# Nanobody substitutions against a Xanthomonadales cytoplasmic protein

The target was a cytoplasmic protein from Xanthomonadales, or possibly one domain of it. Its site spanned loops, strands and a helix, with many acidic side chains scattered among hydrophobic ones.

Target sequence: MTQVQTRMSRTSELSFNRQALASSQIAVCVYCLKEFQPSRITEWVDEGSGGETALCPFCDIDAVAGFNGEVDSAWVADEHRKQLEYK

The binder was a nanobody (VHH) of 117 residues, which began as: EVQLVESGGGLVQTGGSLRLSCTASGSISILRQMGWYRQVPGTQYELVAGIDDGGTILYEDSVKGRFTISRDNAKNTLYLQMNSLKPEDTGMYYCAGRKMGRRILSWGQGTQVTVSS

The predicted pose of the binder on its target:
């Protein structure tokens, strides 16, 4: 039974993720698929709260998730597909 | 442009409850995020509760455990159940939504909530 000690890699949802991203090792945009340091995020949305949801610094889409350790490439690919269906 | 109409505000005593409704003129399923915001006159708007299209929810710290946000896509309606109301909750409550990415928030007309001591 491997999972009582499986590392959690994803640290955030795609929304309301400012605190989680601030403590994450890496950020991934599931729309444009770029990986980058969370410190590259300079713009946030969610009016009245000082910005709680990240915008990707490359494509400007609110589809950024955080990870520690490994990026879950299967999850990223599935989320990418979902983002394309919404356009 | 989606038009939003809030209702359900009113005057209640401290400790009372209200349920706010926000009905949309178009499908709310196209909105990435929706939320309830409030403003006391002369202050900035604050996000009270938000919900995204994947079901991720955020509450402002002062309302956690007392307020519940929900959305019913079939009825094109967003709800805010407000329990254990306090005078500090007094304000104009707005329903707003946004599409994917950096886009314009749509505001409703607002509904007044007044909590008397």
């Amino acid at each position: 039974m491997t999972q009582v000690q499986t590392r959690m890699s994803r640290t955030s949802e795609l929304s309301f993720n400012r605190q989680a991203l601030a403590s994450s090792q890496i950020a991934v945009c599931v729309y444009c698929l770029k990986e980058f340091q969370p410190s590259r995020i300079t713009e946030w949305v969610d009016e009245g709260s000082g910005g709680e949801t990240a915008l990707c610094p490359f494509c400007d889409i609110d589809a950024v998730a955080g990870f520690n350790g490994e990026v879950d490439s299967a999850w990223v690919a599935d989320e990418h597909r979902k983002q394309l269906e919404y356009k | 442009e989606v038009q939003l109409v809030e209702s359900g505000g009113g005057l209640v005593q401290t400790g009372g409850s209200l349920r706010l409704s926000c009905t949309a003129s178009g499908s709310i399923s196209i909105l990435r995020q929706m939320g309830w915001y409030r403003q006391v006159p002369g202050t900035q708007y604050e996000l009270v509760a938000g919900i995204d299209d994947g079901g991720t929810i955020l509450y402002e710290d002062s309302v956690k455990g007392r307020f519940t946000i929900s959305r019913d896509n079939a009825k094109n309606t967003l709800y805010l159940q407000m329990n254990s109301l306090k005078p500090e909750d007094t304000g104009m409550y707005y329903c707003a939504g946004r599409k994917m990415g950096r886009r314009i928030l749509s505001w409703g007309q607002g509904t007044q909530v007044t909590v008397s001591s």

The structures and outcomes described here were computed, and no binding was measured. Each step made one substitution in the best design so far and was compared with that design. Residues are numbered sequentially along each chain, without an antibody numbering scheme.

## Step 1: Asp52 to Leu

Asp52, in the binder's CDR2, lay against target Ser15 and hydrogen-bonded to it. With leucine there, the design ranked far lower. No reliable pose emerged, possibly because a nonpolar side chain could not accept a hydrogen bond from the serine.

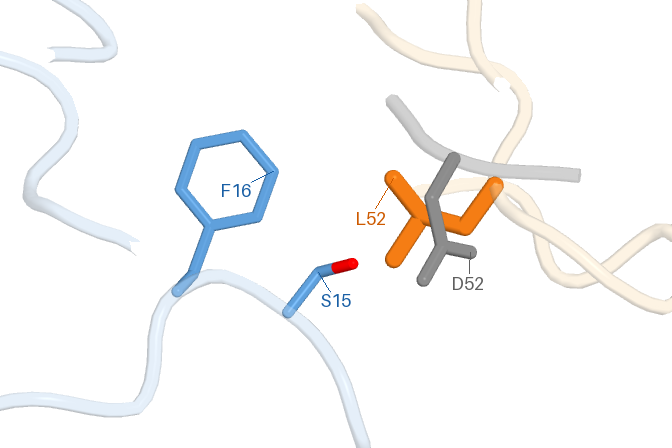
Asp52 to Leu, with the old side chain in gray, the new one in orange, and target Ser15 and Phe16 in blue. In every panel, a dashed line is a polar contact in that particular model; the discussion ignores those that don't recur across predictions.

## Step 2: Leu58 to Pro

Proline replaced Leu58, a CDR2 residue that rested on target Phe16. Predicted affinity decreased sharply, and the binder could not be placed with confidence. Proline lacks leucine's reach and restricts the backbone, so it may have both lost the contact and distorted CDR2.

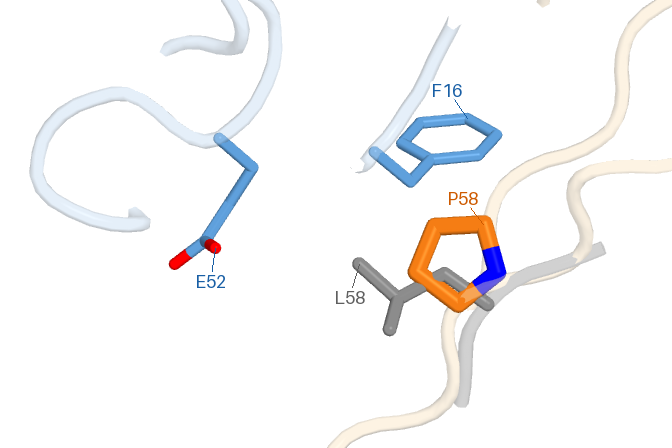
Leu58 to Pro, superimposed on the earlier pose, near target Phe16 and Glu52.

## Step 3: Arg32 to Leu

In CDR1, Arg32 lay against target Asp62, formed a salt bridge with it, and hydrogen-bonded to its backbone and to target Gln83. Leucine was predicted to be very harmful. The pose became uncertain, probably because leucine could supply neither the charge nor the hydrogen bonds.

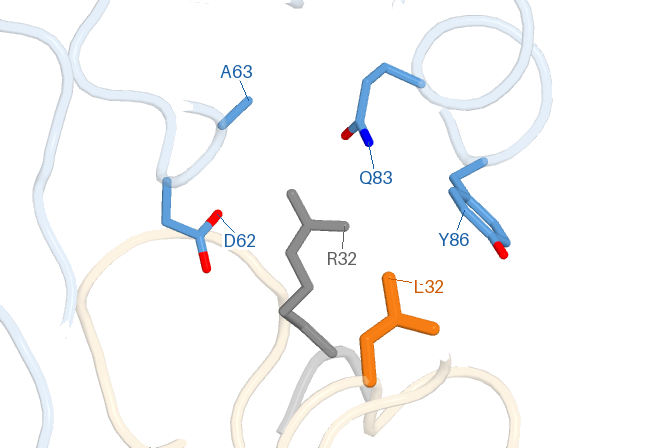
Arg32 to Leu, overlaid on the earlier pose, with target Asp62, Gln83 and Tyr86.

## Step 4: Gly54 to Arg

Gly54 of CDR2, which had no consistent target contact, became arginine. Predicted affinity increased, and the substitution was carried forward. Arg54 formed a salt bridge with Glu79 on the target's helix, although it also came close to the like charge of target Lys82. The attraction presumably outweighed the repulsion in this design.

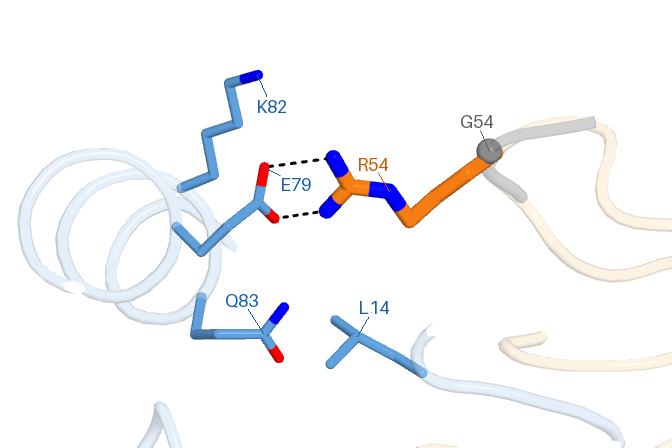
Gly54 to Arg beside target Leu14, Glu79, Lys82 and Gln83.

## Step 5: Ile30 to Glu

Ile30 in CDR1 made no lasting contact with the target. The glutamate variant was far superior by the score and became the best design so far.

Glu30 made no lasting contact either, but the interface shifted elsewhere. Binder Tyr37 gained packing and a hydrogen bond with target Asp46, and binder Arg54 settled against target Leu14. Binder Met100 left target Tyr31, and binder Arg102 left target Glu43 and Leu55. These changes did not clearly explain so large a gain; an indirect effect on loop shape was one possibility.

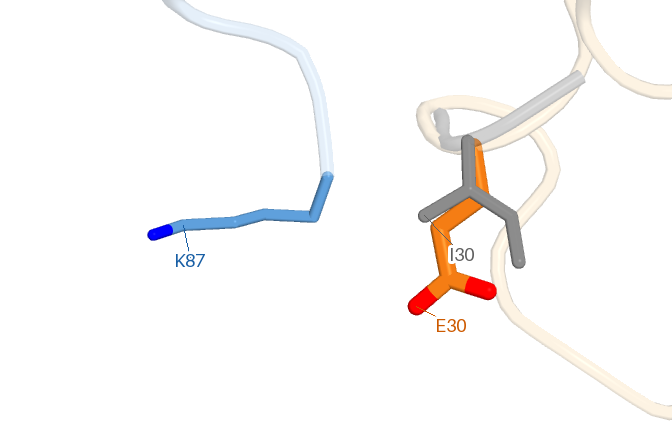
Ile30 to Glu, shown with target Lys87.

## Step 6: Arg32 to Asn

Binder Arg32, still bonded to target Asp62 and Gln83, was changed to asparagine. This was predicted to destabilize the complex severely. Asn32 made a hydrogen bond to Asp62, but the salt bridge and the bond to Gln83 were gone, and binder Tyr37 lost target Asp46. A few new contacts elsewhere did not compensate, suggesting that polarity alone could not replace arginine's length and charge.

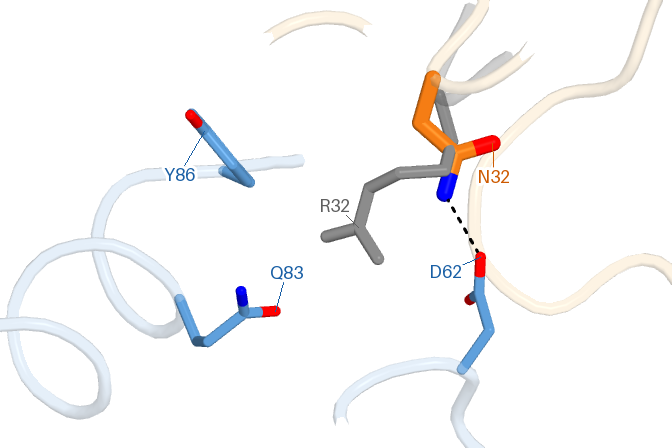
Arg32 to Asn near target Asp62, Gln83 and Tyr86.

## Step 7: Asp52 to Glu

Binder Asp52, the partner of target Ser15, was lengthened by one methylene group to glutamate. The variant ranked much lower. Glu52 still touched Ser15 but no longer hydrogen-bonded to it, and binder Tyr37 lost its bond to target Asp46. Since the charge was unchanged, exact placement of the carboxylate seemed to matter.

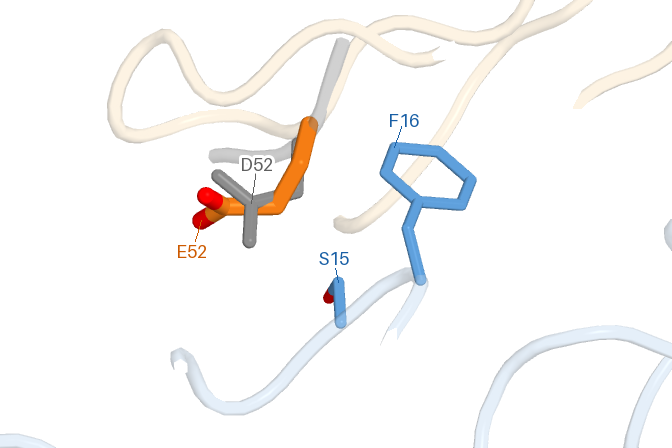
Asp52 to Glu next to target Ser15 and Phe16.

## Step 8: Gly101 to Pro

Gly101 in CDR3 hydrogen-bonded through its backbone to target Asp62. Proline brought a large decrease in predicted affinity and left no dependable pose. It has no backbone NH to donate and cannot adopt many of glycine's conformations, and either limitation could have broken this contact.

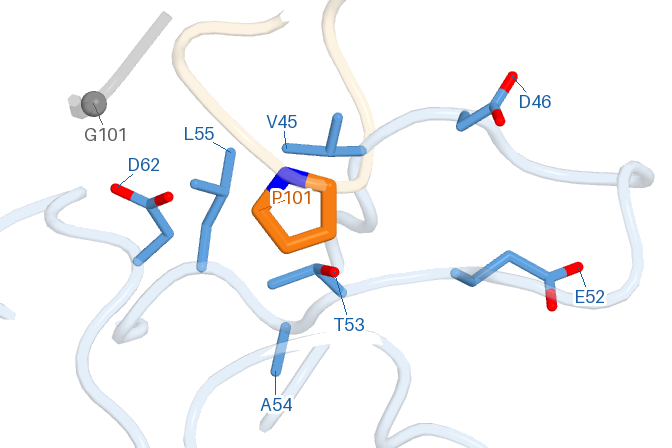
Gly101 to Pro, placed on the earlier pose, with target residues including Val45, Thr53, Leu55 and Asp62.

## Step 9: Arg103 to Lys

By this stage, Arg103 of CDR3 formed salt bridges with target Glu43 and Asp60 and leaned on target Leu55. Lysine was predicted to be harmless but offered no gain, so arginine stayed. Lys103 retained the Glu43 and Leu55 contacts without the bridge to Asp60. A long, positive side chain apparently sufficed.

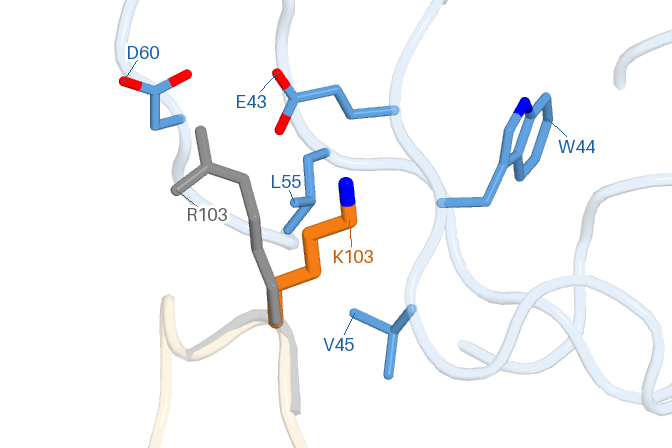
Arg103 to Lys with target residues including Glu43, Leu55 and Asp60.

## Step 10: Arg54 to Tyr

Tyrosine replaced binder Arg54, which touched target Leu14 and paired with Glu79 near Lys82. Predicted affinity was essentially unchanged, and Arg54 was retained. Tyr54 packed against target Leu14 and Glu79 and hydrogen-bonded to Glu79 and Gln83. Elsewhere, binder Tyr37 moved from target Asp46 to Glu47, and binder Arg103 lost target Asp60. The gains and losses may have cancelled, or the position may have mattered little.

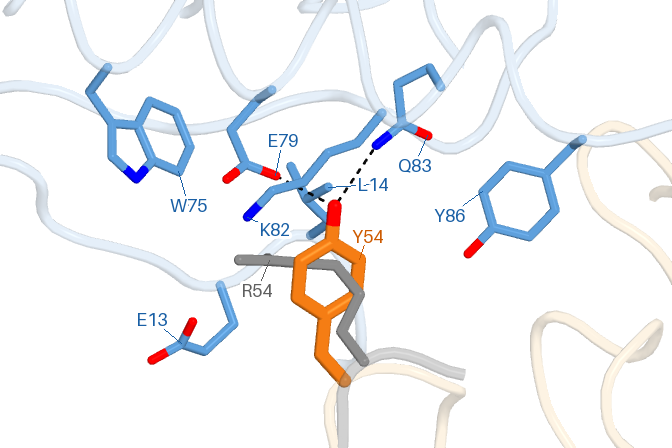
Arg54 to Tyr among target residues including Leu14, Glu79, Lys82 and Gln83.

## Step 11: Arg103 to Asn

Binder Arg103, in contact with target Glu43, Asp60 and Leu55, became asparagine. The result was inferior by the score. Asn103 had no steady partner, probably because it was too short to reach that patch and had no charge to attract the acids. Other contacts were both gained and lost.

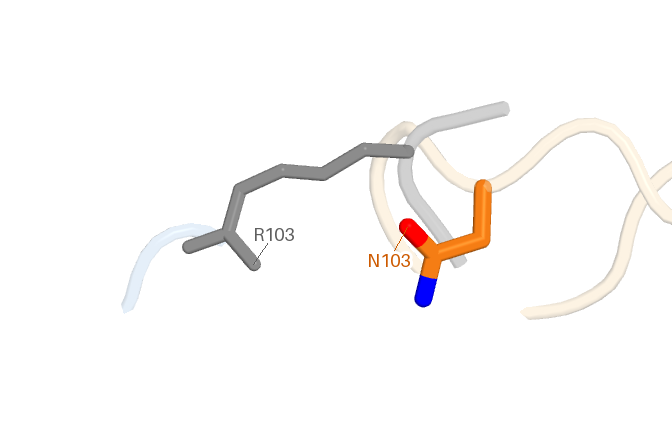
Arg103 to Asn, with the old binder superimposed on the new pose.

## Step 12: Arg54 to Gly

Binder Arg54, which contacted target Leu14 and Glu79, was returned to the original glycine. The design ranked about the same, so arginine remained. Gly54 made no persistent contact, and the contacts did not explain why undoing step 4 cost so little. With Glu30 now in the binder, the bridge to Glu79 may have become dispensable.

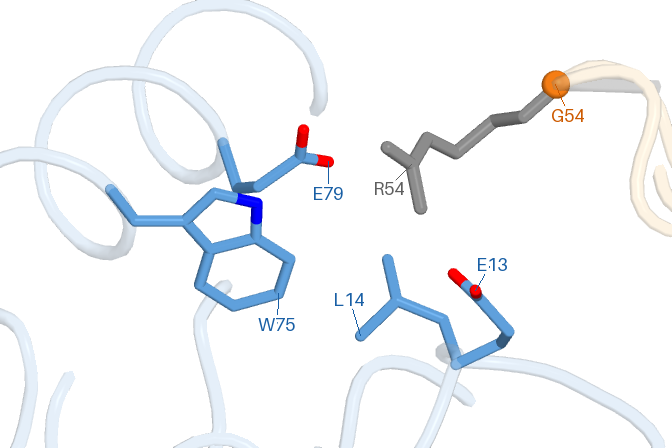
Arg54 to Gly near target Glu13, Leu14, Trp75 and Glu79.

## Step 13: Gln33 to Glu

Gln33 of CDR1 sat against target Phe16 in the best design so far. Substituting glutamate was predicted to be strongly harmful. Glu33 still touched Phe16, while binder Tyr37 lost its hold on target Asp46. Glutamine and glutamate are nearly the same shape, so the likely cause was a negative charge placed beside an aromatic ring and near the target's acidic strand.

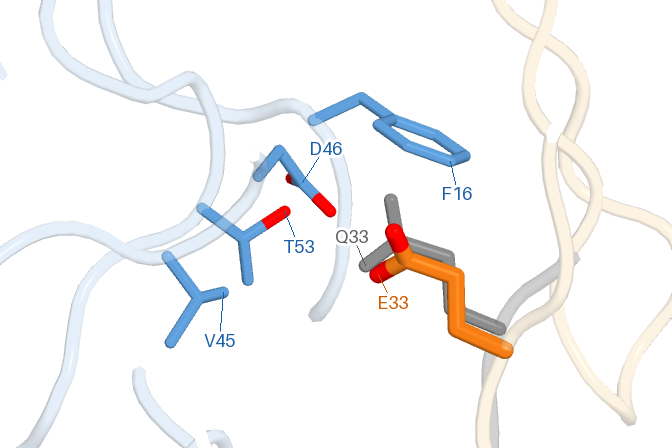
Gln33 to Glu with target Phe16, Val45, Asp46 and Thr53.

## Step 14: Asp52 to Pro

Proline took the place of binder Asp52, which was hydrogen-bonded to target Ser15. The variant was far inferior by the score, with no trustworthy pose. As with leucine and glutamate, loss of that bond was a plausible cause, perhaps compounded here by backbone strain.

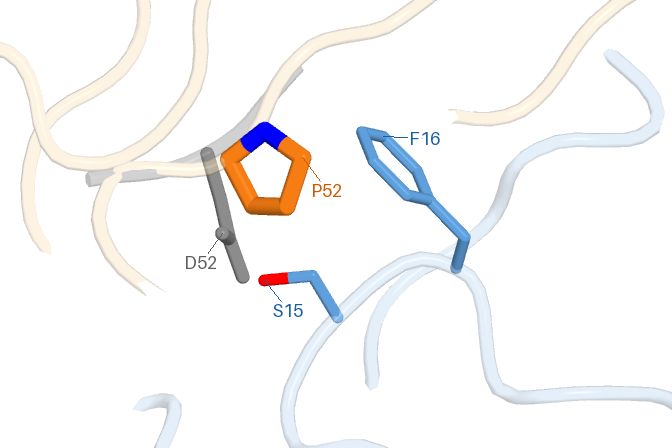
Asp52 to Pro, overlaid on the earlier pose, beside target Ser15 and Phe16.

## Step 15: Gln33 to Leu

Binder Gln33, resting on target Phe16, was next changed to leucine. This was predicted to stabilize the complex, and the variant became the best design so far. Leu33 packed against both Phe16 and Glu47 of the target. In the binder's framework, Tyr37 traded target Asp46 for a hydrogen bond to the backbone of target Glu47, and binder Leu47 came against target Glu47 and Gly48. A hydrophobic side chain probably suited the phenyl ring better and may have let the framework sit closer.

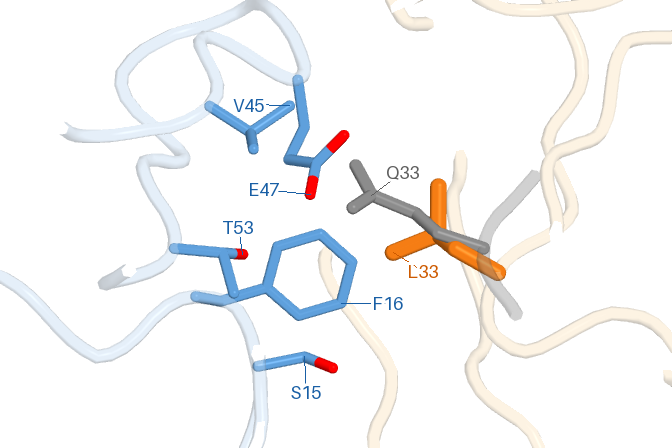
Gln33 to Leu amid target Ser15, Phe16, Val45, Glu47 and Thr53.

## Step 16: Arg32 to Tyr

Binder Arg32, with its salt bridge to target Asp62 and hydrogen bond to Gln83, was replaced by tyrosine. Predicted affinity decreased steeply. Tyr32 lay against Asp62 and hydrogen-bonded to target Ser15 and the backbone of Leu14, while binder Met100 lost target Tyr31, a contact it had regained. The new bonds seemed a poor exchange for the charge pair.

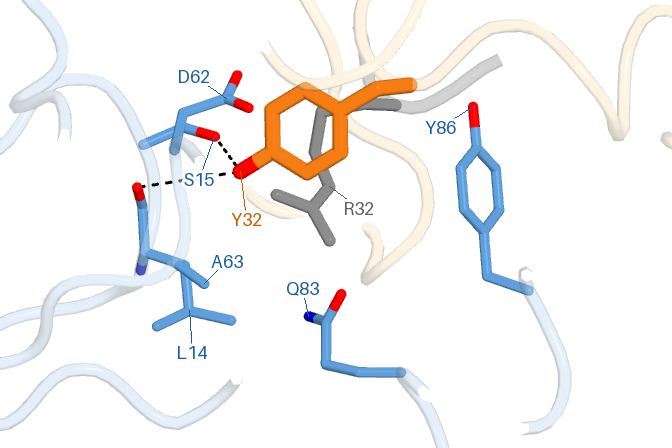
Arg32 to Tyr with target residues including Leu14, Ser15, Asp62 and Gln83.

## Step 17: Gly50 to Leu

Gly50 in CDR2 only grazed target Phe16. With leucine in its place, the design ranked lower. Leu50 packed against target Phe16 and Glu47, and binder Glu60 gained a hydrogen bond to target Ser49. However, binder Leu47 lost its contacts with target Glu47 and Ser49, and binder Arg98 came off target Val45. The added bulk may have displaced contacts worth more than those it made.

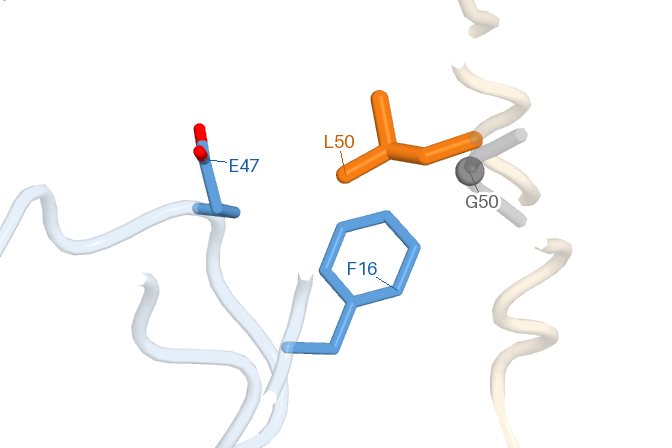
Gly50 to Leu next to target Phe16 and Glu47.

## Step 18: Arg98 to Lys

Arg98 of CDR3 rested on target Val45 and formed salt bridges with target Glu47 and Asp62. Lysine was predicted to destabilize the complex greatly. Lys98 kept both bridges but lost Val45. Binder Arg103 also let go of target Glu43, Asp60 and Leu55, with binder Arg102 taking over the two acids. Arginine's broad, flat guanidinium group may have positioned CDR3 in a way that charge alone could not.

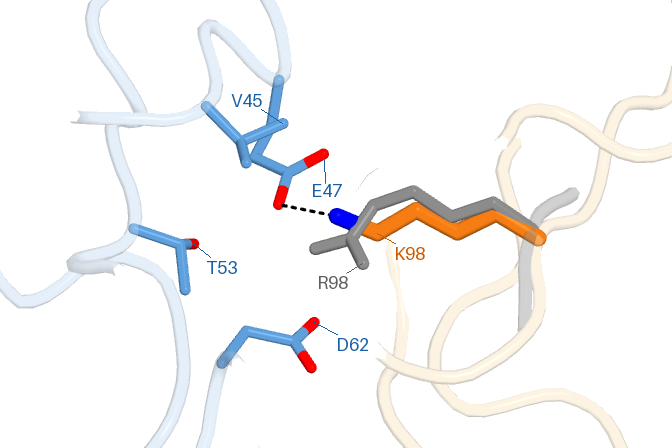
Arg98 to Lys among target Val45, Glu47, Thr53 and Asp62.

## Step 19: Arg103 to Leu

Leucine replaced binder Arg103, which bridged to target Glu43 and Asp60 and touched Leu55. The substitution was predicted to be harmful. Leu103 made no sustained contact, even with Leu55, although binder Arg102 picked up target Glu43. Together with the lysine and asparagine results, this suggested that the position needed reach and a positive charge.

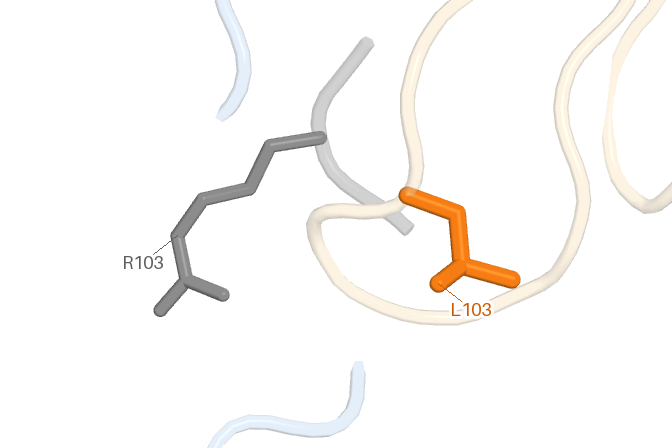
Arg103 to Leu, with the old binder overlaid on the new pose.

## The final design

The best design overall came from step 15 and carried Ile30 to Glu, Gln33 to Leu and Gly54 to Arg. It ranked far higher than the starting nanobody, and its interface was predicted with confidence.

Final sequence: EVQLVESGGGLVQTGGSLRLSCTASGSISELRLMGWYRQVPGTQYELVAGIDDRGTILYEDSVKGRFTISRDNAKNTLYLQMNSLKPEDTGMYYCAGRKMGRRILSWGQGTQVTVSS

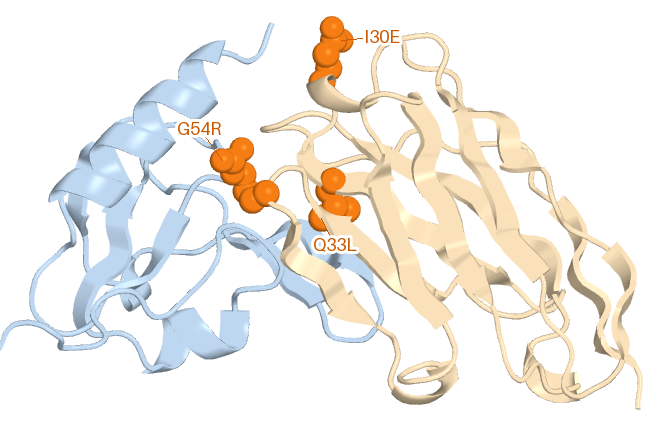
The whole final complex, with the target in pale blue, the binder in pale orange and the side chains that differ from the start as orange spheres.

## What this target wants from a binder

The predictions favored long, positive side chains facing the target's acids. Binder positions 32 and 98, which both engaged target Asp62, did best with arginine, and even lysine fell far short at 98. Position 103, facing target Glu43 and Asp60, accepted arginine or lysine but did worse with shorter, neutral residues.

Around target Ser15 and Phe16, the predictions favored a close fit: aspartate at binder position 52 for the hydrogen bond, leucines at 33 and 58 against the ring, and glycine over leucine at 50. Binder Gly101 supplied a backbone bond to target Asp62. Binder Met100 covered target Tyr31, Ile61 and Tyr86, but it was never varied, so its contribution was untested. Glutamate was favored at binder position 30 despite having no steady contact, and once it was present, position 54 tolerated arginine, tyrosine or glycine.

The predictions argued against proline at binder positions 52, 58 and 101, negative charge at 33, and treating similar residues as interchangeable at 52 and 98.